# Varying a minibinder against a methyltransferase DNA binding domain protein

The target was the methylated-DNA-[protein]-cysteine S-methyltransferase DNA binding domain-containing protein from Gammaproteobacteria.

Target sequence: MPQYCSTSSDELARQILQVVALIPYGKVASYGQIAKLAGLPKHARLVGYVLKHLDQATEIPWHRVINSQGKISLSKLDHCGDNIQRLKLLEEGVMVIADKINLKQYQWMNEL

Starting binder sequence: SESLMERMERTVREMFAGSEEAQRAFYRGFFSDDEALFAEFARLFAEFARRETRHFSRREKRRALRRARRFLDSAFPADDAERALRAVTRAVMN

Modelled complex:
Amino acid sequence: MPQYCSTSSDELARQILQVVALIPYGKVASYGQIAKLAGLPKHARLVGYVLKHLDQATEIPWHRVINSQGKISLSKLDHCGDNIQRLKLLEEGVMVIADKINLKQYQWMNEL
Amino acid sequence: SESLMERMERTVREMFAGSEEAQRAFYRGFFSDDEALFAEFARLFAEFARRETRHFSRREKRRALRRARRFLDSAFPADDAERALRAVTRAVMN
């Protein structure tokens, strides 16, 4: 078994989710941005995997994480077939058009 | 209970039973932003799937492709999953 898969799995998820929890209401961050801030540069796929498998009842703001092109890419649907990520972003005032978000307007600027 | 990474490890072992090469390629592609490593995984998955389904009926091949899709969708973002699935589909269906 690869060591990074067997010895730190809960710790890696925790590190990622701690960063995701810091994304402000009405802002978004890319998978790569989250990975870098979590101390796991180049692990954007791991971020996506962790978010994809969150408990449905979670309070973690996973909907605020998008790809580097500003596109929503988590395919969690409600019972009517509507994309949950899109609906949650719209509720926060984040404009989503054709599954894309204007990163210049909405991207989290977490270093001042 | 089973952690998220333990679940990944189990599903990878089950999907690629009998191929340590495919399992290693998965982890190298998954834990990297190097697109060449992901492409290598997709190629090895396709080769593995071709070998495992060579004598399958058409119905069995479609079932195998549905299983492959579920695995890829669970592990990767949509564009990566679709790229890998296209390679697997070509290899399985010729």

All structures and shifts in binding described here were computed, and none was measured.

## The binder's first two helices and the adjoining loop

With Leu4→Ser + Tyr27→Phe, the binder's predicted association with the target deteriorated sharply relative to the starting design, which served as the reference. Binder Leu4, in helix 1, had rested against target Tyr49, Val50 and His53, whereas Tyr27, in helix 2, had no persistent partner on the target. The variant could not be placed reliably. Serine is too small and polar to replace leucine's hydrophobic packing, which made position 4 the likelier cause, although the changes were not separated.

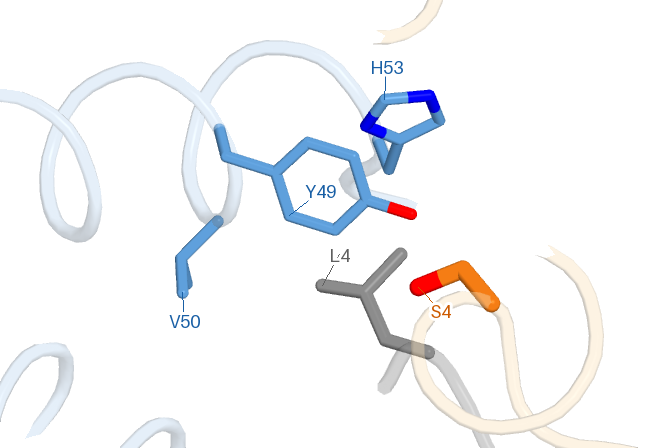
Binder change Leu4→Ser, with the old side chain in gray, the new one in orange, and target Tyr49, Val50 and His53 in blue. Throughout, dashed lines are the polar contacts of just the one model drawn; the text goes by what most predictions agree on, which may be fewer bonds.

The predicted effect of Phe30→Trp + Asp33→Thr on binding, judged against the reference, was a large reduction. Binder Phe30, in helix 2, had packed against target Arg45, Leu46 and Tyr49, and Asp33, in the following loop, against target Lys42. No dependable arrangement of the complex emerged. The indole may have been too bulky, the loss of negative charge near the lysine may have mattered, or both.

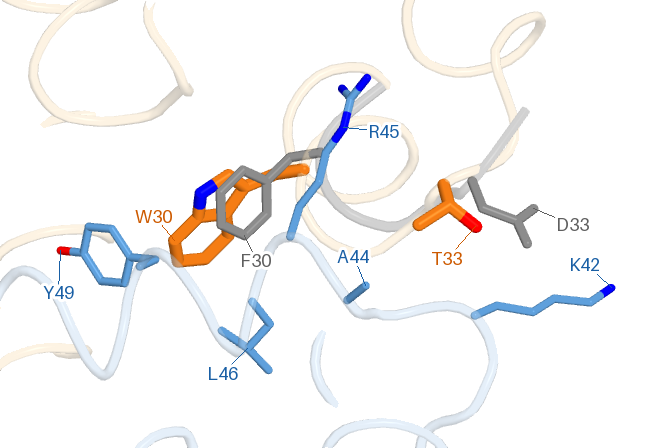
Phe30→Trp + Asp33→Thr beside target Lys42, Ala44, Arg45, Leu46 and Tyr49.

Against the reference, Met5→Phe was predicted to leave binding about the same. In helix 1, the ring preserved methionine's contacts with target Ser9 and Leu46 and also reached Tyr49. Binder Phe31 and Asp33 gained hydrogen bonds to target His43 and Ala44, respectively, while binder Phe30 lost its packing on target Arg45. Either hydrophobic side chain apparently suited this site, and methionine was retained.

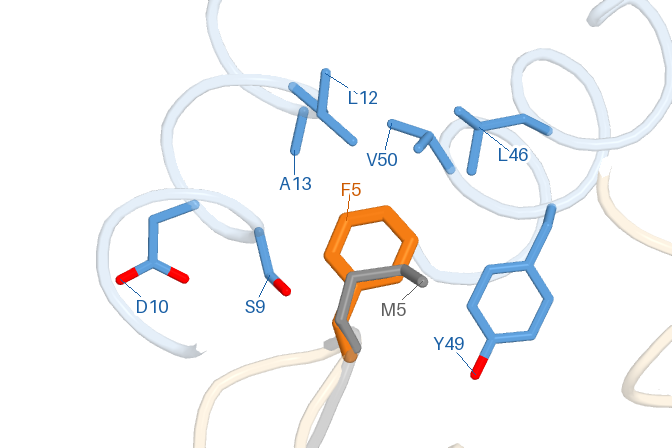
Met5→Phe among target residues including Ser9, Leu46 and Tyr49.

Met8→Trp + Phe31→Trp greatly weakened modelled binding. Binder Met8, in helix 1, had lain against target Tyr49, and Phe31, in helix 2, among target Tyr4, Cys5, His43 and Leu46. With both tryptophans present, the binder's position became uncertain. Since the side chains remained hydrophobic, excess bulk or unsuitable shape was a plausible explanation, though neither site could be singled out.

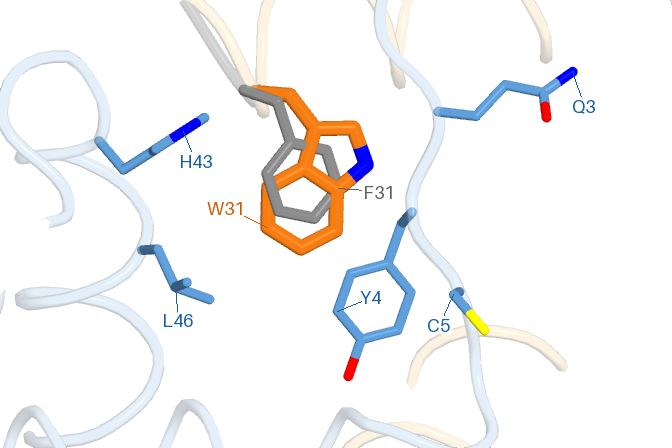
Phe31→Trp with target Gln3, Tyr4, Cys5, His43 and Leu46.

## Around the target helix bearing Arg45 and His53

With Ser74→Thr + Asp80→Glu, association seemed to deteriorate in the prediction. Binder Ser74, in helix 4, had formed a hydrogen bond to target His53, which threonine only grazed. In helix 5, Glu80 maintained the salt bridge that aspartate had made with target Arg45. However, that arginine lost its salt bridge to binder Glu35 and its packing with binder Phe38, and binder Phe31 lost contact with target Leu46. The longer acid or the branched threonine may have shifted the surrounding fit.

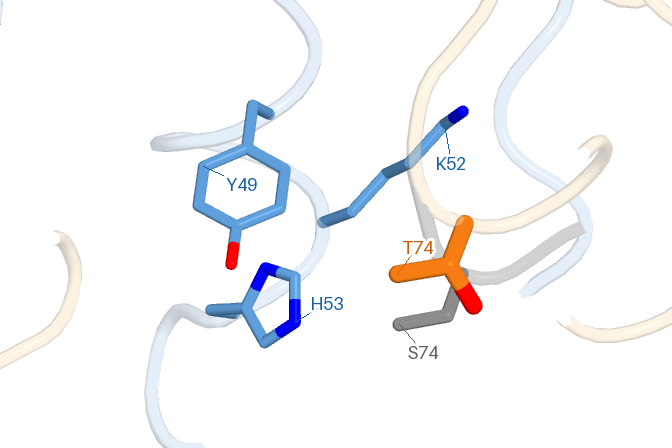
Ser74→Thr near target Tyr49, Lys52 and His53.

Judged against the reference, the effect of Asp80→Asn was a steep fall in predicted binding. Asparagine is nearly the same size as aspartate but is neutral, so it cannot reproduce the salt bridge from binder position 80 to target Arg45. This change alone left the complex without a trustworthy structure, suggesting that the negative charge was what the site needed.

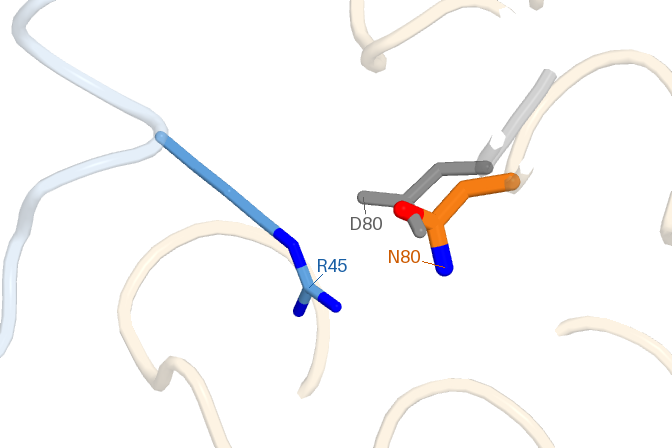
Asp80→Asn beside target Arg45.

Leu4→Phe was predicted to leave the design about as good a binder as the reference. The ring kept leucine's packing on target Tyr49, Val50 and His53 and extended to Ala13. Binder Arg7 also settled against target His53, and Met8 gained a backbone hydrogen bond with target Tyr49. Position 4 appeared to have room for a larger hydrophobic group, but the added contacts brought no clear benefit, and leucine stayed.

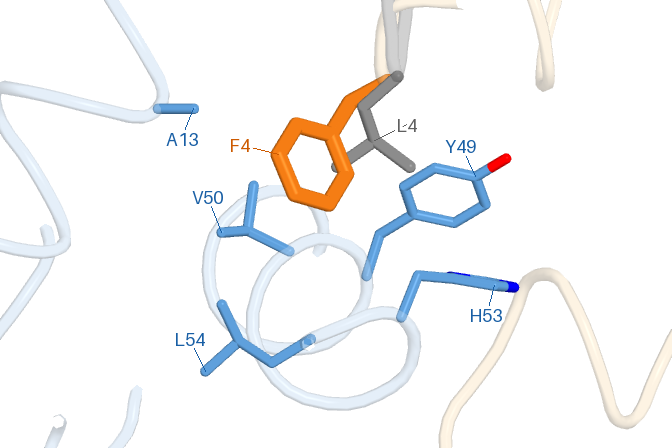
Leu4→Phe with target Ala13, Tyr49, Val50, His53 and Leu54.

Met5→His + Asp80→Gln severely weakened computed binding. The changes put a more polar group where binder Met5 had met target Ser9 and Leu46, and removed the charge at position 80 that had paired with target Arg45. No convincing bound arrangement was found. In light of the asparagine variant, the lost charge could have been sufficient, leaving histidine's contribution unknown.

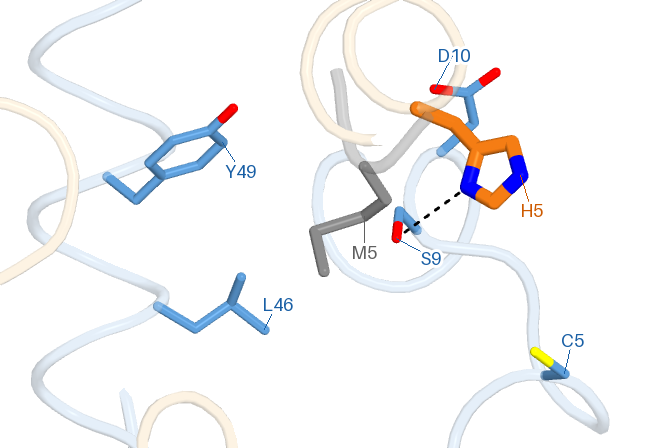
Met5→His near target Cys5, Ser9, Asp10, Leu46 and Tyr49.

## The loops and their neighbouring helices

With Asp33→Ala, predicted association deteriorated. Aspartate in this binder loop had packed against target Lys42, whereas alanine scarcely reached it. A new hydrogen bond between binder Asp79 and target Asn67 did not make up the difference. Aspartate probably offered both useful reach and a charge complementary to lysine, although no salt bridge had been seen there.

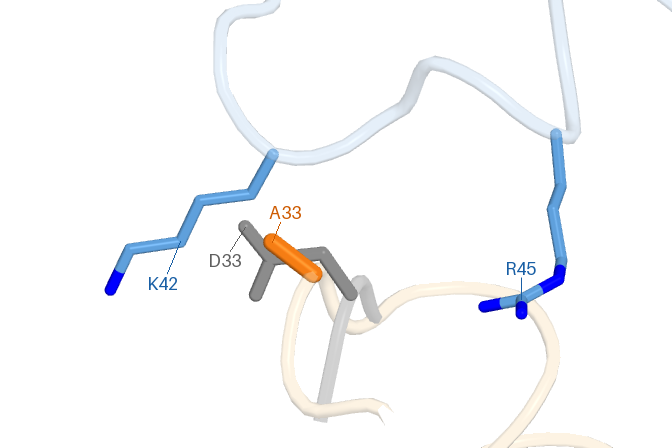
Asp33→Ala near target Lys42 and Arg45.

The computed effect of Phe30→Tyr + Asp80→Ser, relative to the reference, was a large loss of binding. Tyrosine added a hydroxyl to the binder ring that had sat against target Arg45, Leu46 and Tyr49, while serine removed a charged partner of Arg45. The binder could not be positioned with confidence. Because this had also happened with the other neutral residues at position 80, the result said little about tyrosine itself.

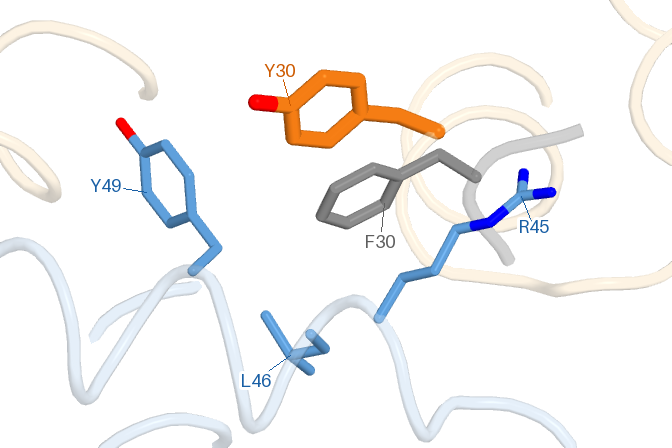
Phe30→Tyr beside target Arg45, Leu46 and Tyr49.

Against the reference, Glu9→Met + Phe76→Asp was predicted to give a much poorer binder. Binder Glu9, in helix 1, had touched target Cys5. Phe76, in the loop after helix 4, had packed against target Arg45 and made a backbone hydrogen bond with Lys52. The variant's structure was too uncertain to reveal new contacts. Aromatic rings pack well against arginine, so losing this one was a reasonable suspect, although position 9 could also have contributed.

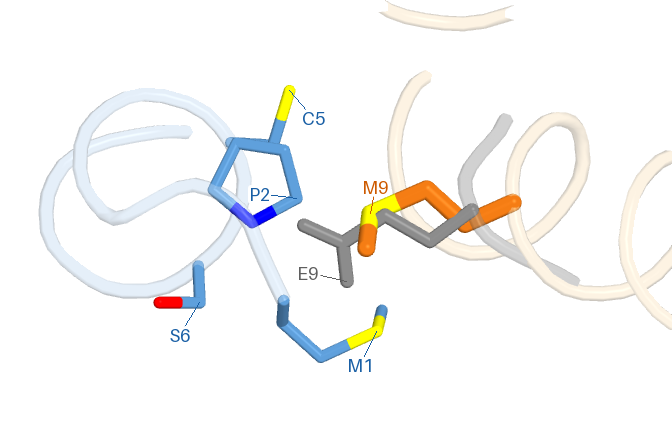
Glu9→Met, with the variant laid onto the earlier design's pose, near target Met1, Pro2, Cys5 and Ser6.

Ala75→His strengthened predicted binding to the target. Alanine in binder helix 4 had only brushed target Tyr49, whereas histidine packed against it, probably because the imidazole ring spanned a gap that a methyl group could not. The gain came even though binder Ser74 lost its hydrogen bond to target His53. This variant replaced the starting design as the reference.

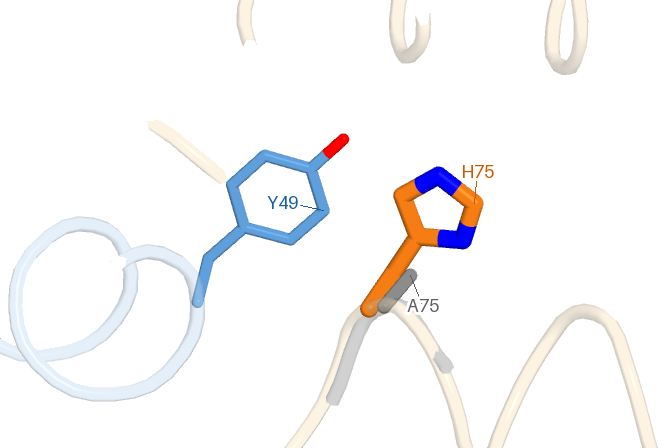
Ala75→His beside target Tyr49.

With Arg7→Pro + Glu9→Asp, modelled association fell far below that of the new reference. Both binder residues had been marginal there, Arg7 near target Tyr49 and His53 and Glu9 near target Pro2, yet the variant had no reliable placement. Proline lacks the amide hydrogen used in helical hydrogen bonding, and aspartate favors helices less than glutamate does. The pair may therefore have disturbed helix 1, which presented Leu4, Met5 and Met8 to the target.

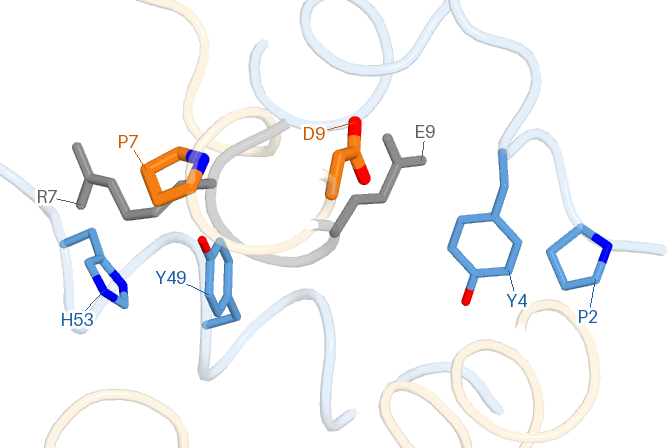
Arg7→Pro + Glu9→Asp with target Pro2, Tyr4, Tyr49 and His53.

The effect of Phe31→Tyr + Asp33→Ser, judged against the reference, was a reduction in predicted binding. Binder Phe31 had contacted target Tyr4, His43 and Leu46, but tyrosine retained only His43. Serine gave up the packing and main-chain hydrogen bond that Asp33 had made with target Lys42, while binder Ser74 regained its bond to target His53. The loosened loop recalled Asp33→Ala, and the tyrosine hydroxyl may also have been ill suited to a partly nonpolar site.

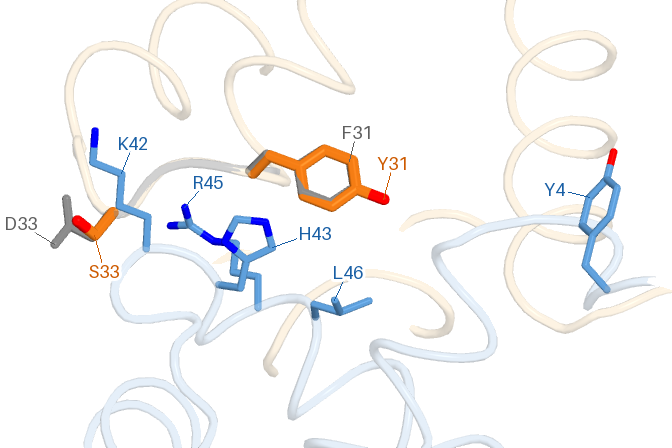
Phe31→Tyr + Asp33→Ser with target Tyr4, Lys42, His43, Arg45 and Leu46.

Compared with the reference, Ser32→Gln + Ser74→Thr was predicted to yield a far poorer binder. Binder loop position 32 kept its backbone hydrogen bond to target Arg45, and position 74 remained on the fringe of target Tyr49, Lys52 and His53, so local contacts did not explain the drop. Elsewhere, Arg45 lost its salt bridge to binder Glu35, along with its presumably unfavorable proximity to binder Arg83. That bridge vanished in both variants containing Thr74, but threonine was never tested alone.

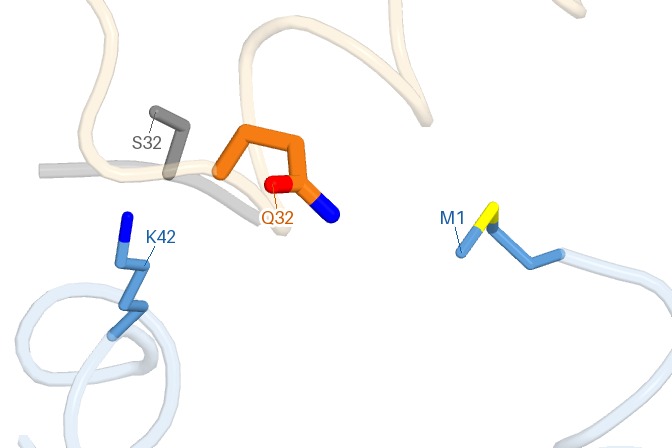
Ser32→Gln near target Met1 and Lys42.

Gly29→Ala + Phe30→Met strengthened computed binding. In binder helix 2, Ala29 preserved the backbone hydrogen bond to target Arg45. Met30 still packed against target Arg45 and Tyr49, and met Leu46 through a main-chain hydrogen bond in place of packing. Binder Asp34 and Ser74 gained backbone hydrogen bonds to target Arg45 and His53, respectively, although Phe31 lost contact with target Tyr4. Alanine may have steadied the helix, or flexible methionine may have allowed a closer fit. Both changes joined His75 in the reference.

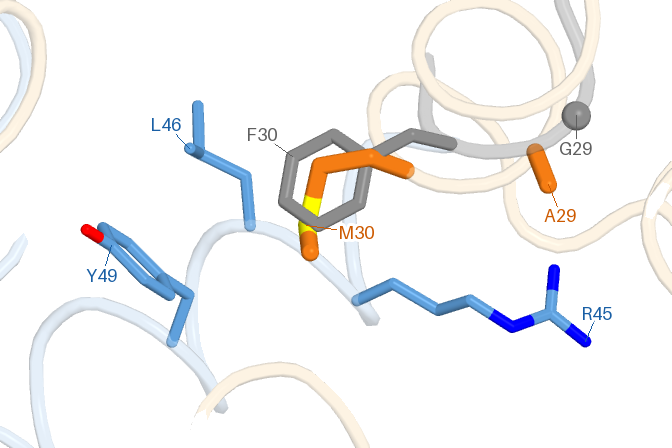
Gly29→Ala + Phe30→Met beside target Arg45, Leu46 and Tyr49.

With Glu47→Arg + Pro77→Thr, predicted association improved. Binder position 47, in helix 3, had no lasting target contact before or after. In the loop following helix 4, Pro77 had only skimmed target Lys52 and Ser73, whereas threonine packed against Tyr31 and Ser73, and binder Ala78 gained a main-chain hydrogen bond with Ser73. Removing proline's constraint plausibly let the loop settle onto this surface, although an indirect effect of the charge reversal could not be excluded. Both changes were kept.

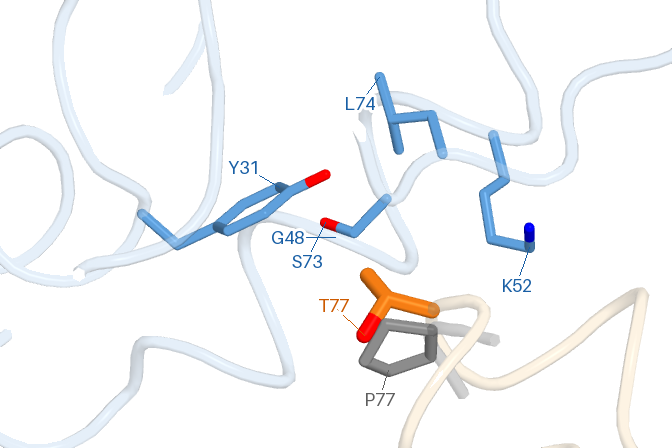
Pro77→Thr with target Tyr31, Gly48, Lys52, Ser73 and Leu74.

## The interface as a whole

The best design carried Gly29→Ala + Phe30→Met + Glu47→Arg + Ala75→His + Pro77→Thr. It had a confidently modelled interface and was predicted to bind far better than the starting design.

Final binder sequence: SESLMERMERTVREMFAGSEEAQRAFYRAMFSDDEALFAEFARLFARFARRETRHFSRREKRRALRRARRFLDSHFTADDAERALRAVTRAVMN

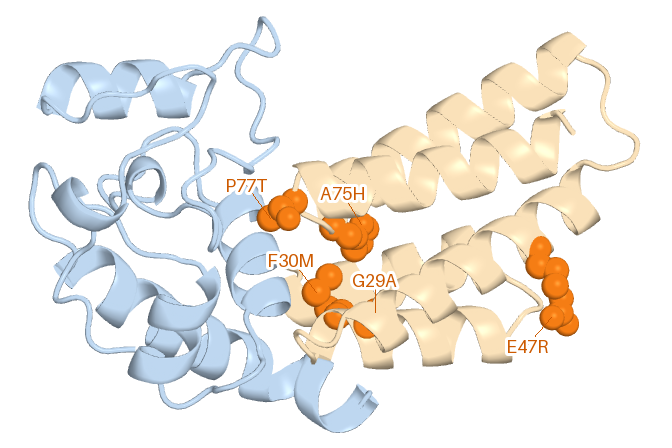
The final complex, with the target in pale blue, the binder in pale orange, and side chains that differ from the start as orange spheres.

The predictions favored a binder that surrounded target Arg45 with complementary groups: acids at binder positions 35 and 80, packing from Met30, Phe38 and Phe76, and backbone hydrogen bonds from positions 29, 32 and 34. The evidence was clearest for aspartate at 80, and the loop beside target Lys42 also fared best with aspartate at 33.

Around target Tyr49, they favored hydrophobic side chains in helix 1, namely leucine or phenylalanine at binder position 4, methionine or phenylalanine at 5, and methionine at 8, together with histidine at 75. Phenylalanine at 31 covered target Leu46. Ala29 with Met30, and Arg47 with Thr77, were supported only as pairs.

The predictions argued most directly against neutralizing binder position 80 or trimming 33 to alanine. With less certainty, because the changes came in pairs, they also disfavored a small polar residue at 4, proline within helix 1, tryptophan at 8, 30 or 31, an acid in place of Phe76, and changes that separated binder Glu35 from target Arg45.